# Reading a nanobody interface with acylphosphatase

The target is acylphosphatase from Enterococcus dongliensis, and the binder is a nanobody of 126 residues. All structures and binding outcomes here are computed predictions, not assay results.

Target sequence: MKMHFNITGRVQGVGFRYTTYQLAVEIGVTGTVKNEADGSVTIEAVGTSEQIEQFLTRLKNPQNPFAKVKHIEQYEDPTIKDFDKFSVVY

Starting nanobody: QVQLQESGGGLVAAGGSLRLSCAASGNLSSINVVGWYRQAPGKERELVASILRSGRTDYADSVKGRFTISRDNAKNTVYLAMASLKPEDTAVYYCAALEIYLPGRDPESGTMTFYWGQGTQVTVSS

This is the structural model for those sequences.
Amino acid sequence: MKMHFNITGRVQGVGFRYTTYQLAVEIGVTGTVKNEADGSVTIEAVGTSEQIEQFLTRLKNPQNPFAKVKHIEQYEDPTIKDFDKFSVVY
Amino acid sequence: QVQLQESGGGLVAAGGSLRLSCAASGNLSSINVVGWYRQAPGKERELVASILRSGRTDYADSVKGRFTISRDNAKNTVYLAMASLKPEDTAVYYCAALEIYLPGRDPESGTMTFYWGQGTQVTVSS
């Protein structure tokens, strides 16, 4: 399953990409996370339907009290390449 | 390690003003986020205001236009200027900070540390 996520909220400068990376490694999701110029965060995620569902549920509820997810735009995108790891894009 | 100490709380009449200070024992310029939380009796702790290393600020809707967060790196201190205070602003106010360390921009080697102050009471009388 290959998913595109765009996340808006208090998600830049607060360690959100770092915690997203740790979560992806813990679950076994591969892909990327990137800050966008508009203040949002974009994620490309590859995994099983179960892994993606678990990943999304935990993304919505960051334990970091400075981070807040306000909205997630999501869609399946078959054009996402396969990844061998999860990476933070700078 | 960073230690945070709040001051400036007290009793104030509705419509009044206070300025809270958060003095740090470490270098605030290396801290990614500093913010103020508050906890009223019987309520959960809520983020009131935050300031990023970049200087970008964010506020709870309930305090927008009345509160201002600022940082003085030379004094190693963050301030919360509170104006037009209301009885519902009564709470213990906590300074909090988030430090993120990413050696070589490597998230596998990174650490994230959260610091809390002891709190200062703000009481707004009607």
């Amino acid at each position: 399953m290959k998913m595109h996520f765009n996340i808006t909220g208090r998600v830049q400068g607060v360690g959100f990409r770092y915690t997203t990376y740790q979560l992806a490694v813990e679950i076994g999701v591969t892909g990327t996370v990137k800050n966008e110029a508009d203040g949002s965060v974009t994620i490309e995620a590859v995994g099983t339907s179960e892994q993606i569902e678990q990943f999304l549920t935990r993304l919505k509820n960051p334990q970091n009290p400075f981070a807040k997810v306000k909205h997630i735009e999501q869609y399946e995108d078959p054009t996402i390449k396969d990844f061998d790891k999860f990476s933070v894009v700078y | 390690q960073v230690q945070l100490q709040e001051s400036g709380g007290g009793l104030v009449a509705a419509g009044g003003s206070l300025r809270l200070s958060c003095a740090a024992s470490g270098n605030l310029s290396s801290i990614n986020v500093v913010g103020w939380y508050r906890q009223a009796p019987g309520k959960e702790r809520e983020l009131v205001a935050s300031i990023l290393r970049s200087g970008r600020t964010d506020y709870a809707d309930s305090v927008k236009g009345r509160f201002t967060i600022s940082r003085d790196n030379a004094k190693n201190t963050v301030y919360l200027a509170m104006a037009s205070l209301k009885p519902e602003d009564t709470a213990v106010y906590y300074c909090a900070a988030l430090e993120i360390y990413l050696p070589g921009r490597d998230p596998e080697s990174g650490t994230m540390t959260f610091y809390w102050g002891q709190g200062t009471q703000v009481t707004v009388s009607s």

The site spans target loops (Q12 to G15, N64 to F66, Y90), helical residues Y18, T19 and Y21, and strand residues R10 and V88. Numbering is sequential along each chain and follows no antibody scheme. Each round edits the reference, the best design so far, which changes only when a variant beats it.

## The face against F66

Round 1 makes S50V in the binder's CDR2, where serine lies against target F66. The binder is predicted to be about on par with the reference. Valine also touches F66, but binder L47 loses that ring and binder D58 its packing on target R10, perhaps offsetting the added hydrophobic surface.

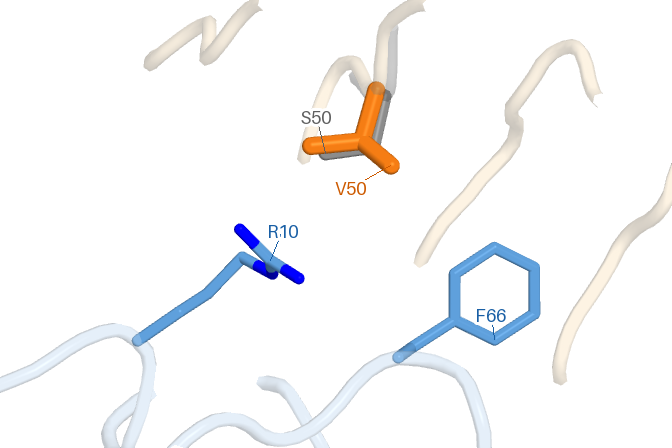
S50V near target R10 and F66, with the old side chain gray, the new one orange and target residues blue. Here and below, any dashes link polar atoms that lie close in one sampled model; the text goes by what most predictions agree on, which may be fewer bonds.

Round 2 makes V33R in CDR1, where valine packs against target V14 and F66. What this does to predicted binding is reduce it sharply. No reliable pose emerges, so new contacts cannot be read. A long, charged side chain probably suits this hydrophobic spot poorly.

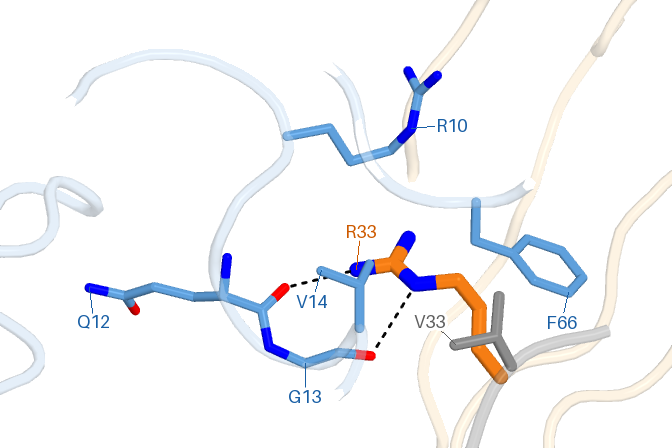
V33R with target R10, Q12, G13, V14 and F66.

## CDR3 beside G15 and Y90

Round 3 makes I100Q/R105M. Binder I100 rests on target G15, while R105 packs on target Y90, hydrogen-bonds to it through the backbone and lies near the like-charged target R17. Relative to the reference, predicted binding deteriorates. Q100 only grazes G15 and Y18, and M105 keeps the packing without the hydrogen bond. These losses may outweigh any relief from charge repulsion, though neither edit is isolated.

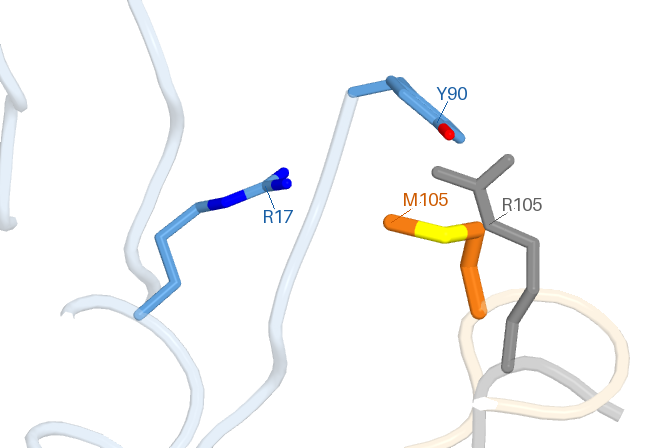
R105M with target R17 and Y90.

Round 4 makes I100L, again at the contact with target G15. In this variant, modelled recognition of the target is better, and it becomes the reference. Leucine packs on target Y18 instead, while binder L102 gains target Y90 and binder W116 gains target P65. Branching farther from the backbone may help leucine reach the aromatic ring.

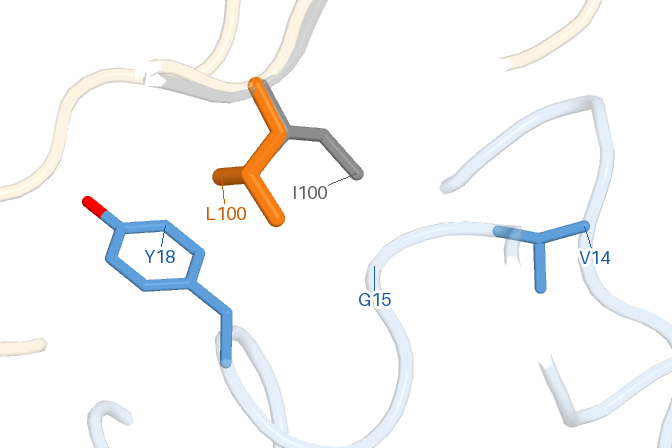
I100L with target V14, G15 and Y18.

## Between V14 and the P65 loop

Round 5 makes N32I/L98Y. Binder N32 in CDR1 skims target G13, and L98 in CDR3 contacts target V14 and F66. The binder is predicted to be looser than the reference. I32 reaches V14 and Y98 adds target N64, but the L102–Y90 and W116–P65 contacts disappear. The ring might displace CDR3, although either edit could be responsible.

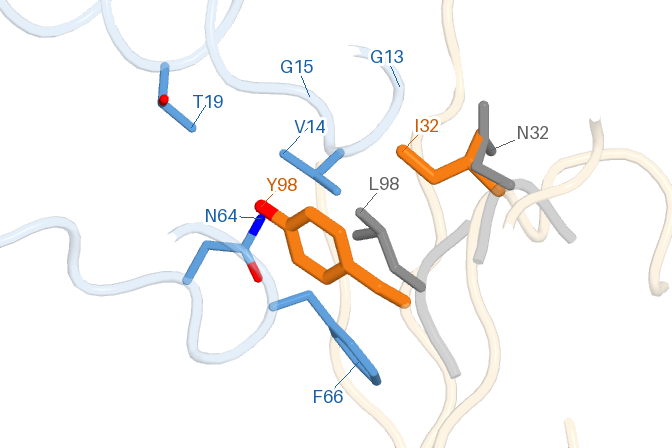
N32I/L98Y with target G13, V14, G15, T19, N64 and F66.

Round 6 makes T113R/F114V in CDR3. Binder T113 has no stable target contact, while F114 lies against target N64, P65 and F66. What the pair does to predicted binding is improve it, so both edits join the reference. R113 also lacks a stable contact and V114 keeps only P65, but binder M112 gains N64 and binder V33 regains V14, lost in round 4. Removing the ring may let neighbours settle, though the credit cannot be divided.

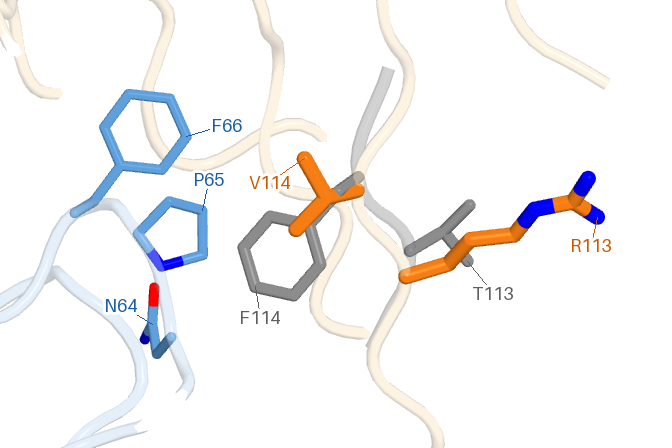
T113R/F114V with target N64, P65 and F66.

Round 7 makes L98F, replacing the leucine on target V14 and F66. Relative to the reference, predicted binding deteriorates severely. Phenylalanine adds target G15 and N64, while the V33–V14 and M112–N64 contacts vanish. The ring probably crowds its neighbours, a reminder that touching more residues need not mean fitting better.

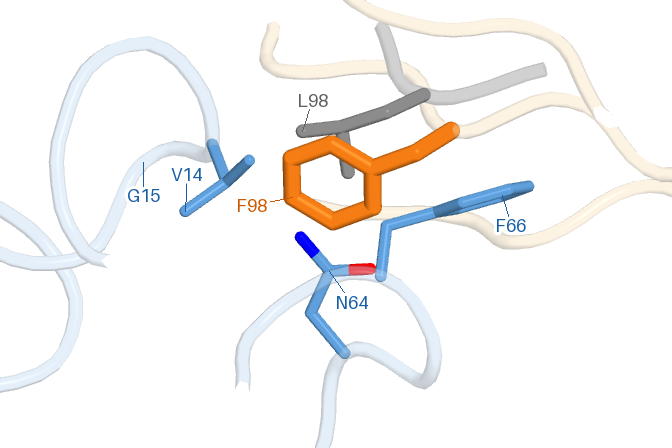
L98F with target V14, G15, N64 and F66.

## The R10 strand and the Y18 helix

Round 8 makes S50L/T111Y. Binder S50 contacts target F66, and T111 in CDR3 brushes target Y18. Modelled recognition remains about the same, so the reference stays. L50 touches both target R10 and F66, while Y111 still only brushes Y18. As in round 1, binder L47 loses F66, suggesting that enlarging position 50 merely trades contacts.

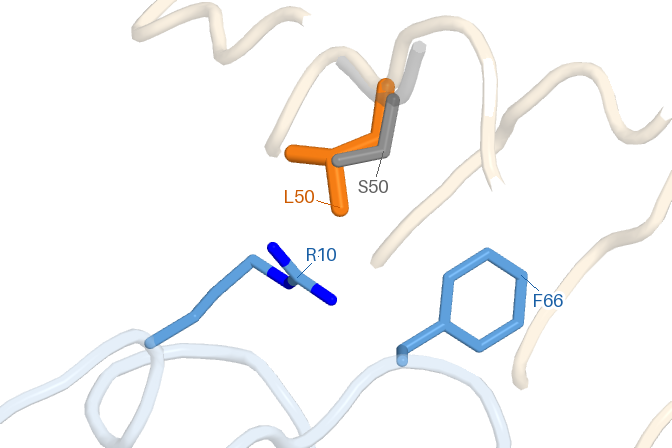
S50L with target R10 and F66.

Round 9 makes M112V in CDR3, where methionine spans target Y18, T19 and N64. The binder is predicted to be much looser than the reference. Valine scarcely meets T19, and binder G110 loses its backbone hydrogen bond to Y18. Methionine's length and flexibility probably let it bridge helix and loop as a short, branched side chain cannot.

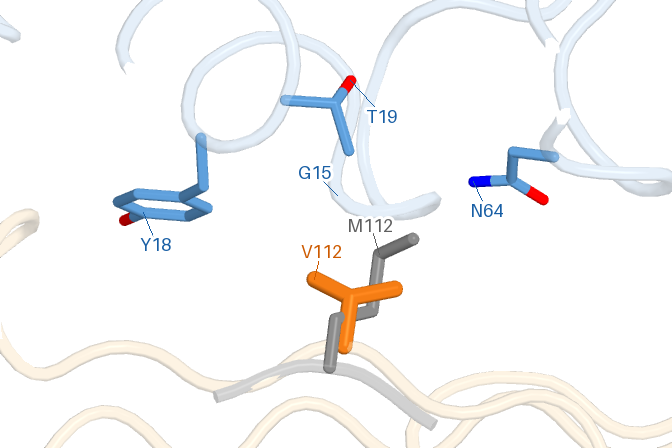
M112V with target G15, Y18, T19 and N64.

Round 10 makes V33E/P107S. Binder V33 contacts target V14 and F66, and P107 in CDR3 nestles against target Y18, Y21 and V88. What the pair does to predicted binding is reduce it greatly. E33 forms a salt bridge with target R10 but leaves V14, and S107 hardly reaches proline's three partners. The salt bridge apparently cannot repay the lost nonpolar packing, though each edit's share is unknown.

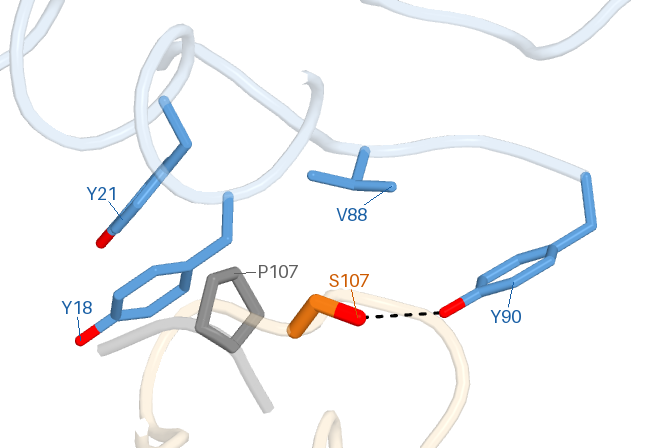
P107S with target Y18, Y21, V88 and Y90.

## Around G13, V14 and F66

Round 11 makes L52F/L98S. Binder L52 in CDR2 sits on target G13, and L98 on target V14 and F66. Relative to the reference, predicted binding falls steeply. F52 spreads over target R10, G13 and V14, while S98 hydrogen-bonds to target N64 and gives up V14. Binder V33 also loses V14, and binder P107 loses target Y18. Either crowding at 52 or lost hydrophobic bulk at 98 could explain the result.

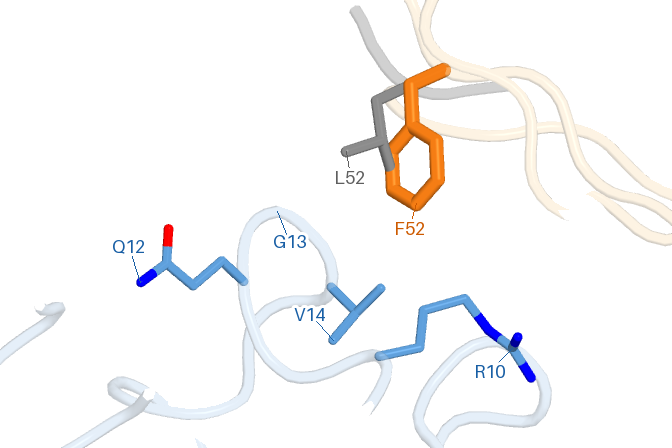
L52F with target R10, Q12, G13 and V14.

Round 12 makes L98I/G110S. Binder L98 touches target V14 and F66, and G110 makes a backbone hydrogen bond to target Y18. Modelled recognition is far poorer. I98 keeps F66 but exchanges V14 for target N64 and P65, while S110 loses the hydrogen bond and just grazes target Q22. Glycine may allow a backbone shape that serine resists, but this pair alone cannot show it.

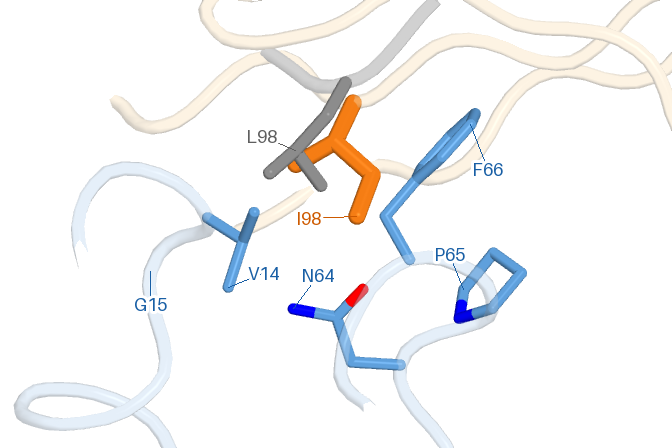
L98I with target V14, G15, N64, P65 and F66.

Round 13 makes V33F, at the binder valine against target V14 and F66. The binder is predicted to be much looser than the reference. Phenylalanine keeps both partners, but binder L47 and S50 lose F66. Together with V33R, this suggests that the position has little spare room, even for a hydrophobic group.

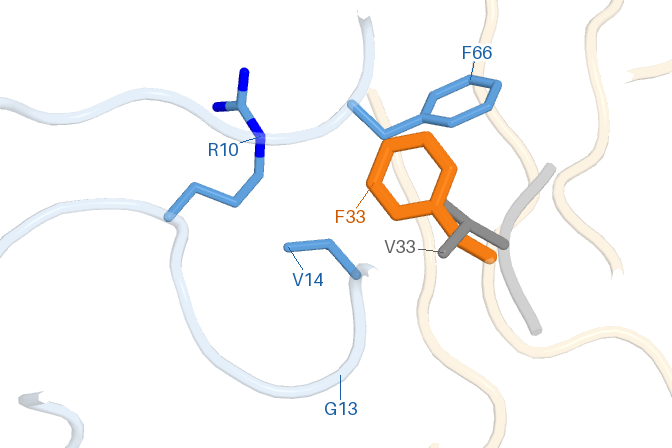
V33F with target R10, G13, V14 and F66.

Round 14 makes L98I alone, at the leucine touching target V14 and F66. What this does to predicted binding is reduce it. Isoleucine contacts target P65 and F66 but misses V14, so shape seems to matter even at equal size. The drop is smaller than in round 12, implying that G110S added a cost there.

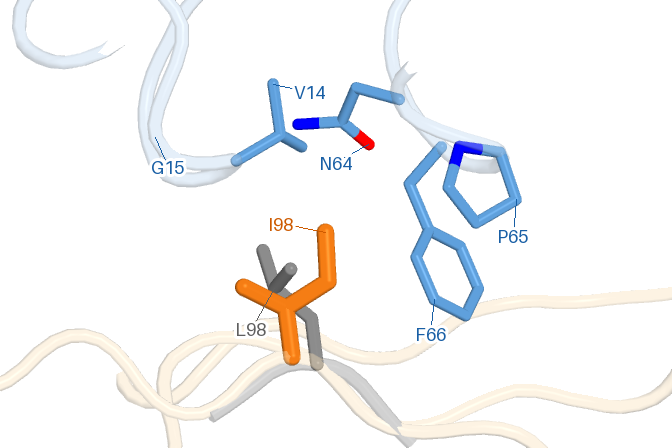
L98I with target V14, G15, N64, P65 and F66.

## The edges at Y90 and G13

Round 15 makes R105L, where the binder's arginine packs on target Y90. Relative to the reference, predicted binding persists essentially unchanged, and the edit is not kept. Leucine also packs on Y90, so nonpolar contact seems to matter more than charge. This casts suspicion on I100Q in round 3, without proving it responsible.

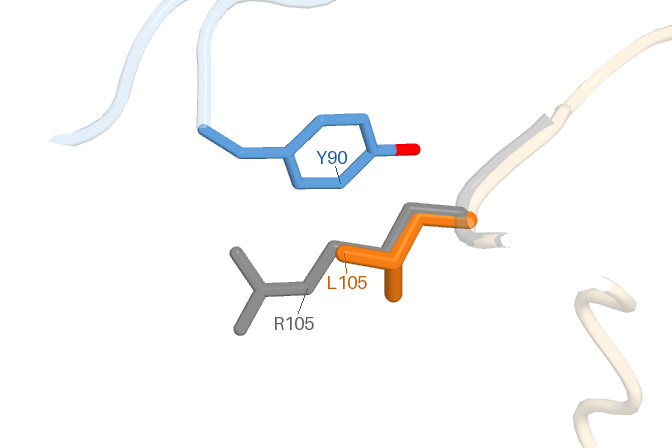
R105L with target Y90.

Round 16 makes N32E, where the binder's asparagine skims target G13. Modelled recognition is better, and this variant becomes the reference. Glutamate likewise only skims G13, and binder V33 loses target V14. The contacts do not explain the gain.

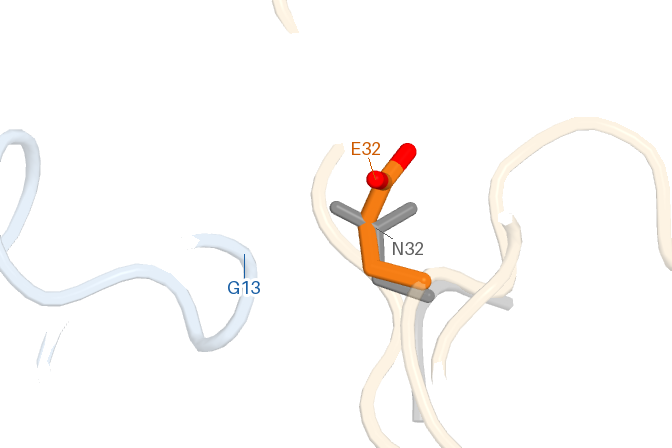
N32E with target G13.

## The assembled interface

The best design carries N32E/I100L/T113R/F114V. It is predicted to bind far better than the starting nanobody, with moderate confidence in the modelled interface.

Final nanobody: QVQLQESGGGLVAAGGSLRLSCAASGNLSSIEVVGWYRQAPGKERELVASILRSGRTDYADSVKGRFTISRDNAKNTVYLAMASLKPEDTAVYYCAALELYLPGRDPESGTMRVYWGQGTQVTVSS

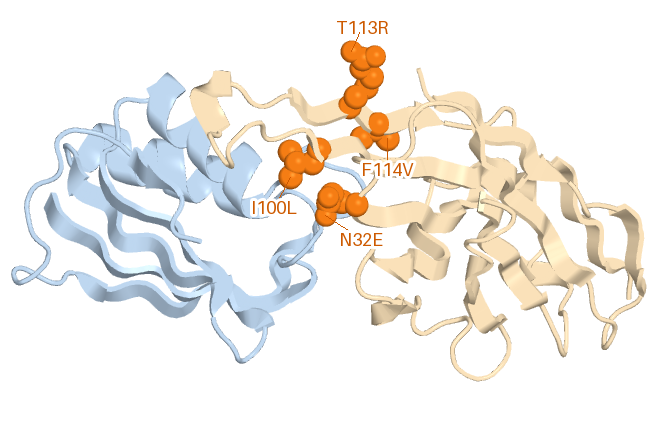
The whole final complex, with the target pale blue, the binder pale orange and side chains that differ from the start as orange spheres.

The predictions favor closely fitting nonpolar side chains on two target patches. Around target F66, V14 and P65, keep a small valine at binder position 33 and leucine at 98, supported by binder Y37, which hydrogen-bonds to the P65 backbone. Along the target's Y18 helix, they favor binder L100 and a long, flexible M112. Binder P107 and G110 are also worth keeping, though both were changed only in paired edits.

At the edges, the predictions favor E32 and the R113/V114 pair, while binder positions 50 and 105 tolerate some hydrophobic replacements without gain. The salt bridge from binder D58 to target R10 remains in the model but was never directly tested. Avoid bulky or charged side chains at 33, aromatic rings or isoleucine at 98, and shortening 112 to valine.